# Designing a minibinder for a bacterial pyridoxamine 5'-phosphate oxidase domain protein

The target is a bacterial pyridoxamine 5'-phosphate oxidase N-terminal domain-containing protein.

Target sequence: MERVVNFLKEAETYYLATVEGDQPRVRPFGTAHIFEGKLYIQTGKVKDVSKQIHANPKVEICAFKNGEWLRVAGELVEDDRREARQSLMLIHL

Starting minibinder: GPLIIQYGLPADPDRPAWIQIASDGTARVYSPDGLLRRVANVDIDDDDRIDRIRREVAREYRAALAQ

In silico complex, binder last:
């Protein structure tokens, strides 16, 4: 999973897809790290994402760099144990 | 829910290929023509093995396109 995080960091901007009812929603994101063996991304400024993943946790990340692409599909869960300044979210198995 | 990672392989943009790794330990290589290869027992957290598979398959696919 560290290779996934490095790809996302090197791309600088990646795109997170969520579902709102039957409507796909997509927006740019820019952070990624590994904590406890899981992929974490930050959503401190995107409250619609929090509502959407609570209703349906299925998400996909897409990133593109230097003619290469990466997709990550999974479930995104809020982890409020790390509330210092921003909500942290994770994709887990 | 399953975690799925997909890497695009560097190849002909008109004939894209990719590798898909699932958290259940399966890896699959696809092209526009469908499934090319299946690899069992690939740990989704084994980055070094996944990178080796990616590089091997990319070389093989590029070579096949050059025929």

All structures and outcomes here are computed rather than measured, with each effect judged by comparing predicted interfaces.

## The binder's first strand and its surroundings

What do Q6E, P10A and A17V do to the starting design? Binder Q6, in the first strand, lies against target W69 and R71 and hydrogen-bonds to R71. Loop residues P10 and A17 have no steady target contact.

Prediction: The candidate ranks higher and becomes the best design so far. E6 keeps the backbone bond to target R71, adds a salt bridge with it and hydrogen-bonds to W69. A10 touches target W69 and bonds to the G67 backbone, plausibly because alanine has the amide hydrogen that proline lacks. V17 makes no steady contact. Binder D45 gains a bond to the target's N-terminal backbone as D47 loses its own, while binder Y7 and R54 approach target R3. No single mutation can be credited.

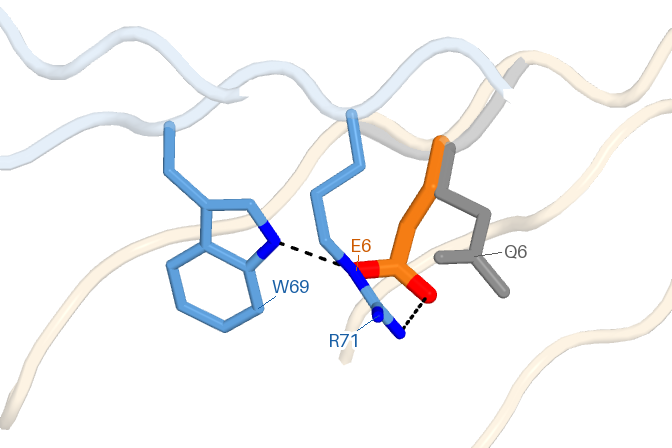
Q6E is shown with the old side chain in gray, the new one in orange, and target W69 and R71 in blue. Here and below, any dashes link polar atoms that lie close in one sampled model; the text follows the consensus of the predictions, so the two can differ.

How does this design respond to L3R, Y7N and A10M? Binder L3, in a loop, rests on target M1, strand residue Y7 on target R3 and L70, and A10 meets target G67 and W69.

Prediction: It ranks far lower, and the binder cannot be placed reliably. Polar replacements for L3 and Y7 may cover the nonpolar target M1 and L70 poorly.

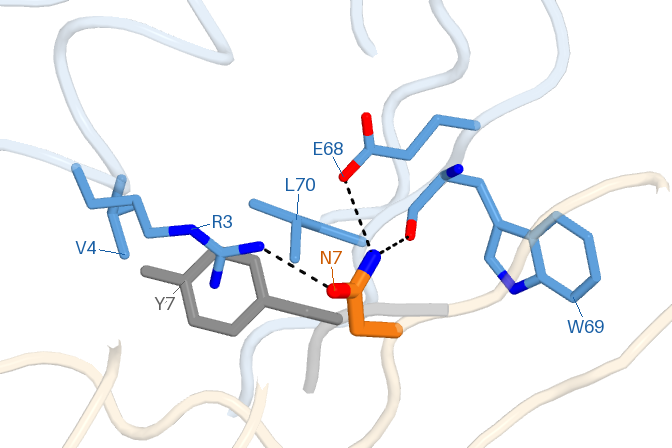
Y7N is shown with target R3, V4, E68, W69 and L70.

What about I4Q, G8W and D47Y? Binder strand residues I4 and G8 form backbone hydrogen bonds with target A73 and W69, respectively, and D47, in the first helix, touches target R3.

Prediction: The set is predicted to be strongly deleterious, leaving no dependable binding geometry. Tryptophan may crowd the paired strands where glycine needs no room.

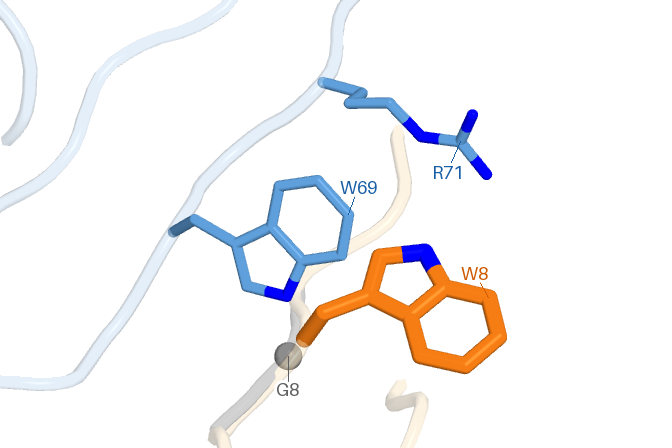
G8W appears beside target W69 and R71.

## Opposite target W69 and R71

How do E6L and D47A fare? Binder E6 hydrogen-bonds to target W69 and pairs its charge with R71, while binder D47 lies against target R3.

Prediction: This is a much poorer predicted binder, with an uncertain placement. Each mutation removes an acid beside a target arginine, which probably costs electrostatic attraction.

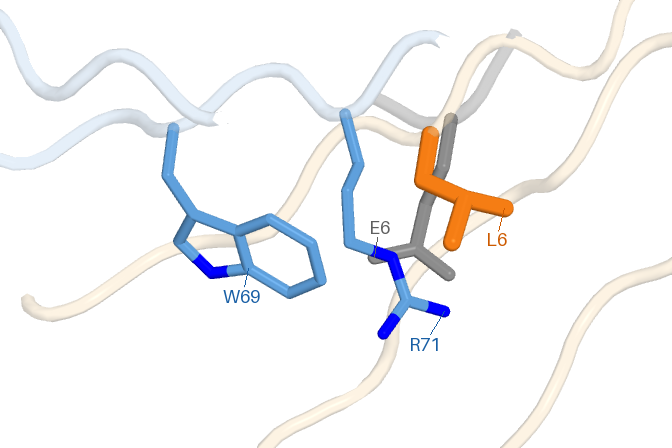
E6L is drawn with target W69 and R71.

What follows from E6F with Y7R? Binder E6 engages target W69 and R71, and its neighbor Y7 covers target R3 and L70.

Prediction: The candidate ranks far below the best design so far, and no clear complex emerges. Phenylalanine cannot form the salt bridge, and the new arginine may repel target R3.

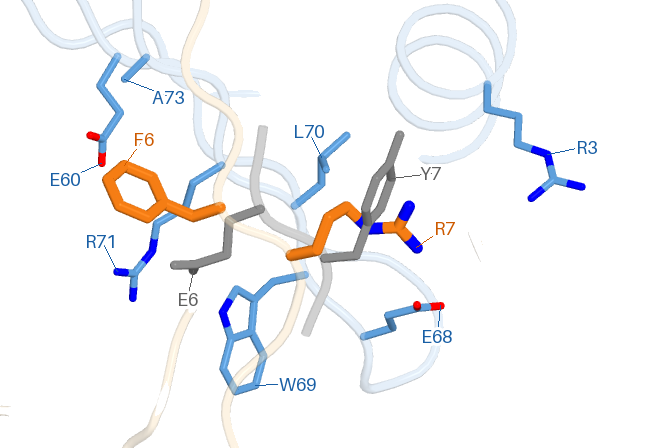
E6F and Y7R are shown among target residues including R3, W69, L70 and R71.

Where do I4K and E6Q leave the design? Binder I4 pairs with the backbone of target A73, and E6 holds the salt bridge to target R71.

Prediction: It ranks much lower, without a trustworthy pose. Glutamine gives up the charge, but the starting design docks with Q6, so lysine at position 4 may share the blame.

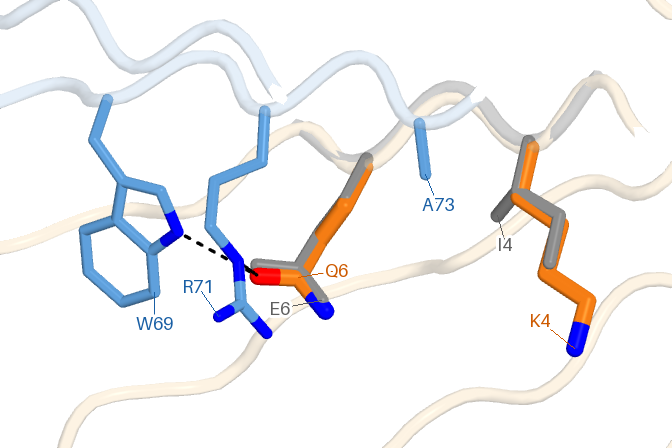
E6Q and I4K appear with target W69, R71 and A73.

## The ends of the first strand

What is the effect of the loop mutations L3P and S23G? Binder L3 contacts target M1, and S23 only grazes target H92.

Prediction: Together they are predicted to be highly deleterious, and the docking becomes uncertain. Proline may distort the entry to the strand, and glycine may loosen its loop.

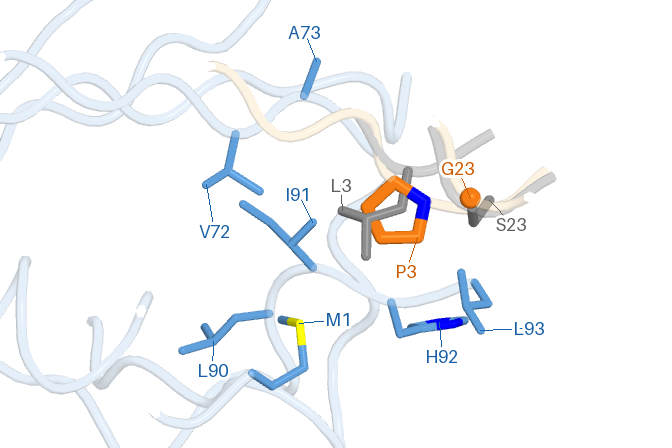
L3P and S23G are drawn with target residues including M1, V72 and H92.

How does a candidate with G1L, I5E and D47V compare? Binder G1 brushes target E75 and L93, strand residue I5 nestles against target M1 and V4, and D47 touches target R3.

Prediction: It is a far poorer predicted binder and finds no convincing position. A likely cost is placing the charge of E5 against a hydrophobic patch.

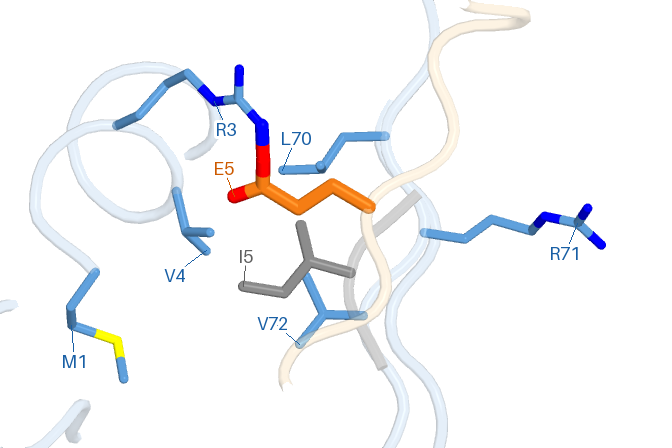
I5E is shown with target residues including M1, V4, L70 and V72.

What happens with L9A and A10L? Binder L9, at the strand's end, leans on target E68, while A10 touches target W69 and bonds to the G67 backbone.

Prediction: The pair is predicted to be beneficial and is carried forward. L10 keeps alanine's contacts and also reaches target F64, whereas A9 only skims target G67, E68 and W69. Binder R54 no longer sits near the like charge of target R3. Leucine probably serves better beside aromatic rings than beside a glutamate, although neither mutation is tested alone.

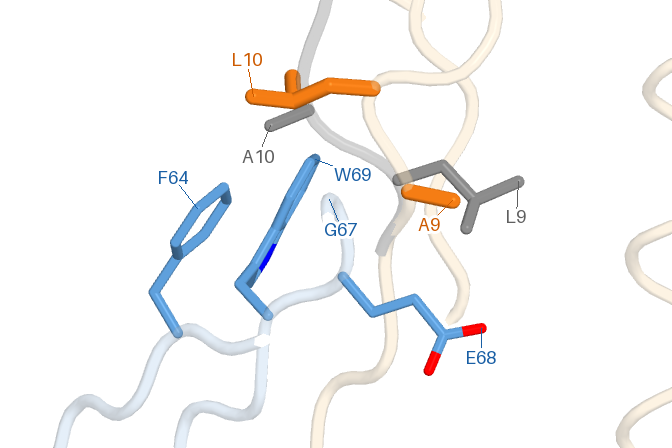
A10L and L9A appear with target F64, G67, E68 and W69.

Starting from that design, what do L3H and I5V do? Binder L3 and I5 both touch target M1, and I5 also meets target V4.

Prediction: The candidate ranks far lower, with no well-defined pose. A more polar residue at position 3 and a shorter one at 5 may leave this nonpolar patch underfilled.

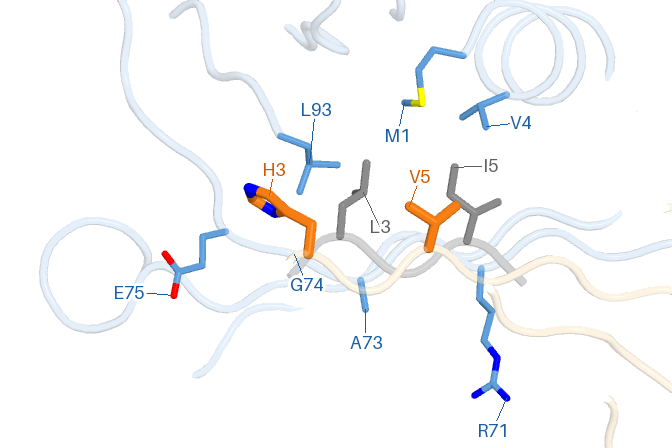
I5V and L3H are laid onto the earlier design's pose, with target residues including M1 and V4.

## Along the paired strands

What comes of Y7D, G8I and D45V? Binder Y7 lies against target R3 and L70, while G8 and loop residue D45 bond to the backbones of target W69 and M1, respectively.

Prediction: A much poorer predicted binder results, and its placement is unresolved. Losing the aromatic ring, adding bulk at position 8 and removing the aspartate's hydrogen bond could each contribute.

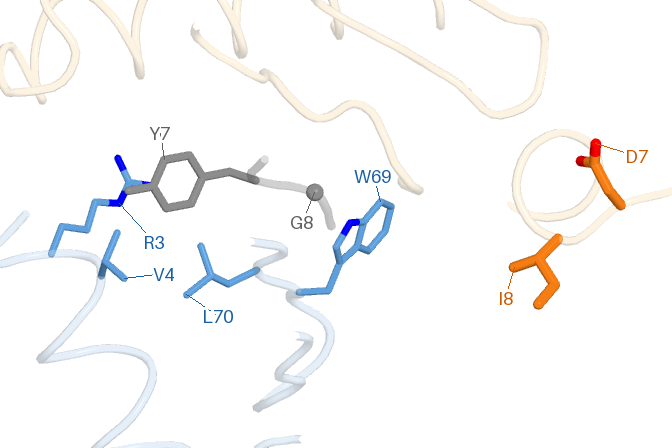
Y7D and G8I are overlaid on the earlier design's pose beside target R3, V4, W69 and L70.

How do I4P, G8E and I44P affect the ranking? Binder I4 and G8 pair with the backbones of target A73 and W69, and loop residue I44 has no lasting target contact.

Prediction: The candidate ranks much lower and yields no reliable complex. Proline suits strands poorly and may break the pairing, while E8 adds both bulk and charge.

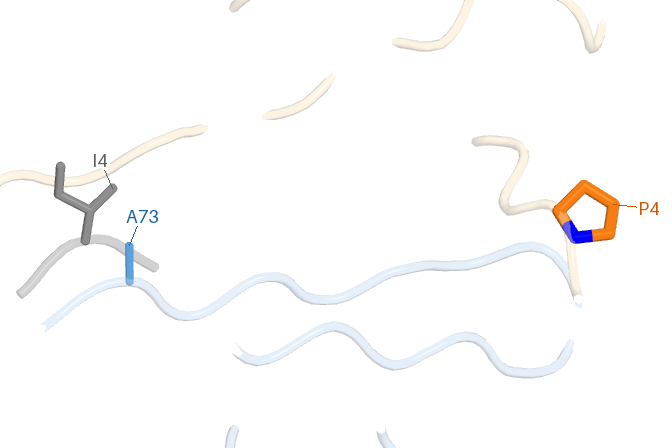
I4P is superimposed on the earlier design's pose next to target A73.

What about E6D with A9E? Binder E6 bonds to target W69 and R71, and A9 lightly contacts target G67, E68 and W69.

Prediction: These mutations are predicted to be strongly deleterious, leaving the binding mode unclear. Aspartate keeps the charge but may be too short to reach both partners, and E9 may repel target E68.

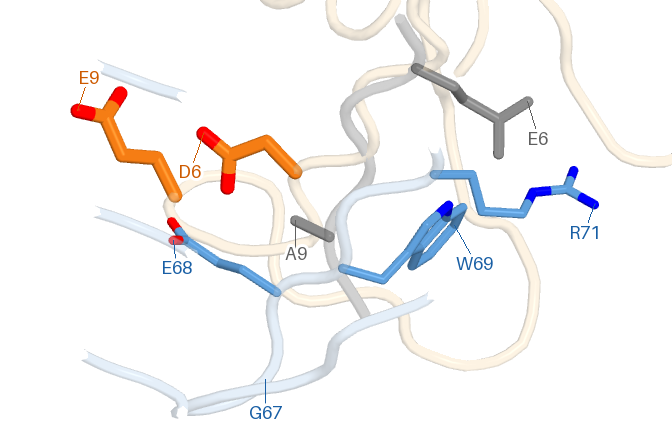
E6D and A9E are laid onto the earlier design's pose with target G67, E68, W69 and R71.

What do I4V and R15N change? Binder I4 bonds through its backbone to target A73, and loop residue R15 has no consistent target contact.

Prediction: This is a better predicted binder, and both mutations are kept. Binder V4 retains the bond to target A73, while L10 loses contact with target W69. Valine, like isoleucine, favors strands, but the contacts do not explain the gain.

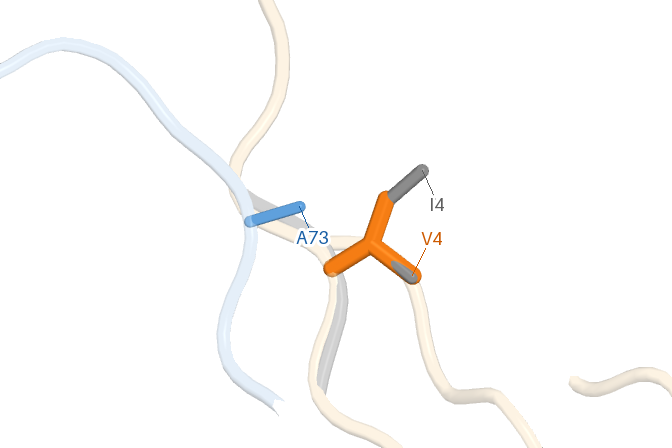
I4V is shown beside target A73.

How does the updated design take L3M and Y7H? Binder L3 rests against target M1, and Y7 against target R3 and L70.

Prediction: It ranks far lower, although it still docks. M3 touches target M1 and V72, and H7 hydrogen-bonds to target R3 and E68 while staying on L70. Binder R54 gains a salt bridge to target E68. However, binder I5 loses target M1, and E6 trades its hydrogen bond to target W69 for simple packing. The added polar contacts apparently do not repay these losses.

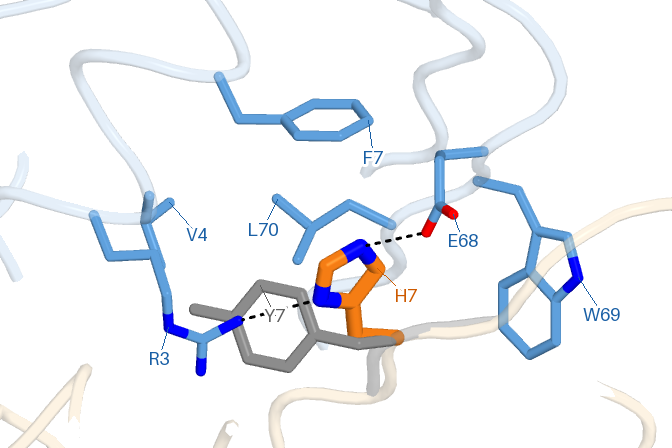
Y7H appears with target residues including R3, E68 and L70.

What results from binder mutations V4E, E6N and L10K? Binder V4 pairs with target A73, E6 engages target W69 and R71, and L10 meets target F64 and G67.

Prediction: The trio is predicted to be highly deleterious, with no credible docking. Asparagine cannot keep the salt bridge, glutamate may weaken the strand, and lysine may suit target F64 less well than leucine.

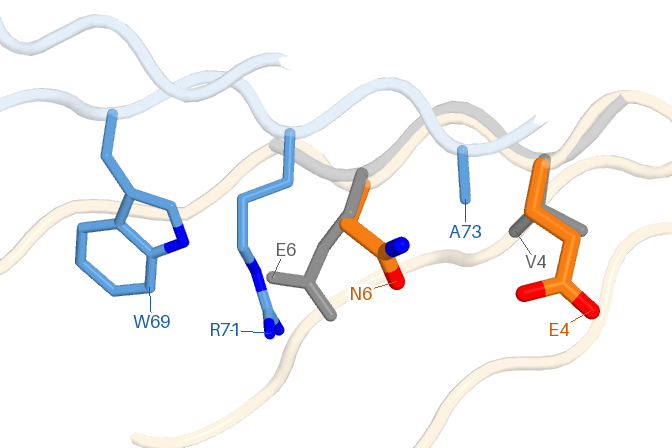
E6N and V4E are drawn with target W69, R71 and A73.

How do I5F and G8F compare with the best design so far? Binder I5 sits among target M1, V4 and V72, and G8 bonds to the backbone of target W69.

Prediction: They give a far poorer predicted binder whose position is uncertain. The rings may be too bulky to let the two backbones meet.

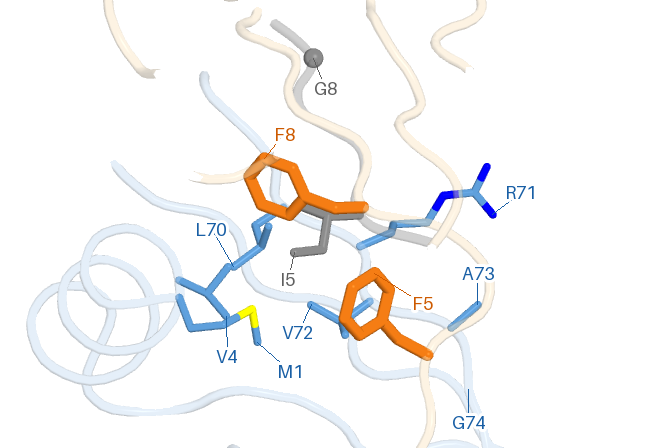
I5F and G8F are overlaid on the earlier design's pose, with target residues including M1, V4, L70 and V72.

What is the effect of binder mutations V4M and E6V? Binder V4 bonds to the backbone of target A73, and E6 to target W69 and R71.

Prediction: The candidate ranks much lower and lacks a dependable pose. Valine cannot supply glutamate's polar contacts, and methionine may support the strand less well than a beta-branched residue.

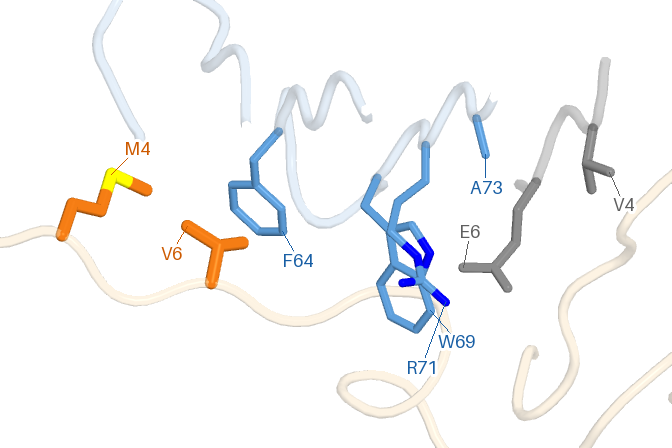
E6V and V4M are shown with target F64, W69, R71 and A73.

## The whole interface

The best design overall carries I4V, Q6E, L9A, P10L, R15N and A17V. It ranks far higher than the start, and its interface is predicted with confidence.

Final sequence: GPLVIEYGALADPDNPVWIQIASDGTARVYSPDGLLRRVANVDIDDDDRIDRIRREVAREYRAALAQ

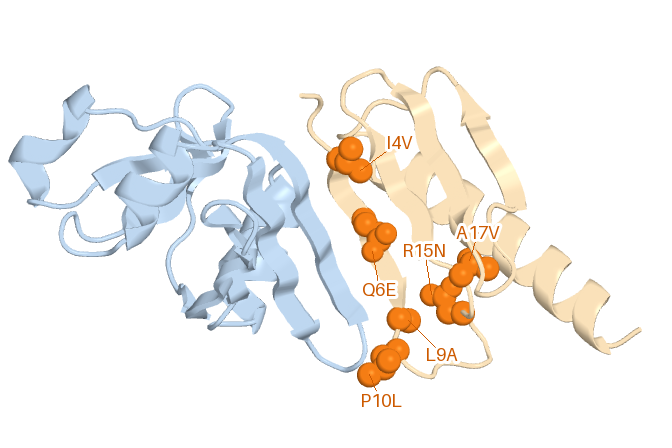
The final complex is shown with the target in pale blue, the binder in pale orange, and side chains that differ from the start as orange spheres.

The predictions favor a binder strand that pairs with the target's strand and adjoining loop, with backbone bonds from binder positions 4, 6, 8 and 10 to target A73, R71, W69 and G67. They prefer a beta-branched residue such as valine at 4, glutamate at 6 for target W69 and R71, and glycine at 8. A small residue at 9 goes with leucine at 10, which reaches target F64.

The favored designs also cover the target's nonpolar surface, with binder L3 on target M1, I5 on target M1, V4 and V72, and Y7 on target L70. Acids complete the modelled interface: binder D45 bonds to the backbone of target M1, and D47 and D51 meet target R3, the latter through a salt bridge.

The predictions argue against proline at binder positions 3 or 4, polar replacements at 3, 5 or 7, resizing I5, adding bulk at 8 and giving up E6. Because every candidate combines mutations, these preferences for individual positions remain inferences.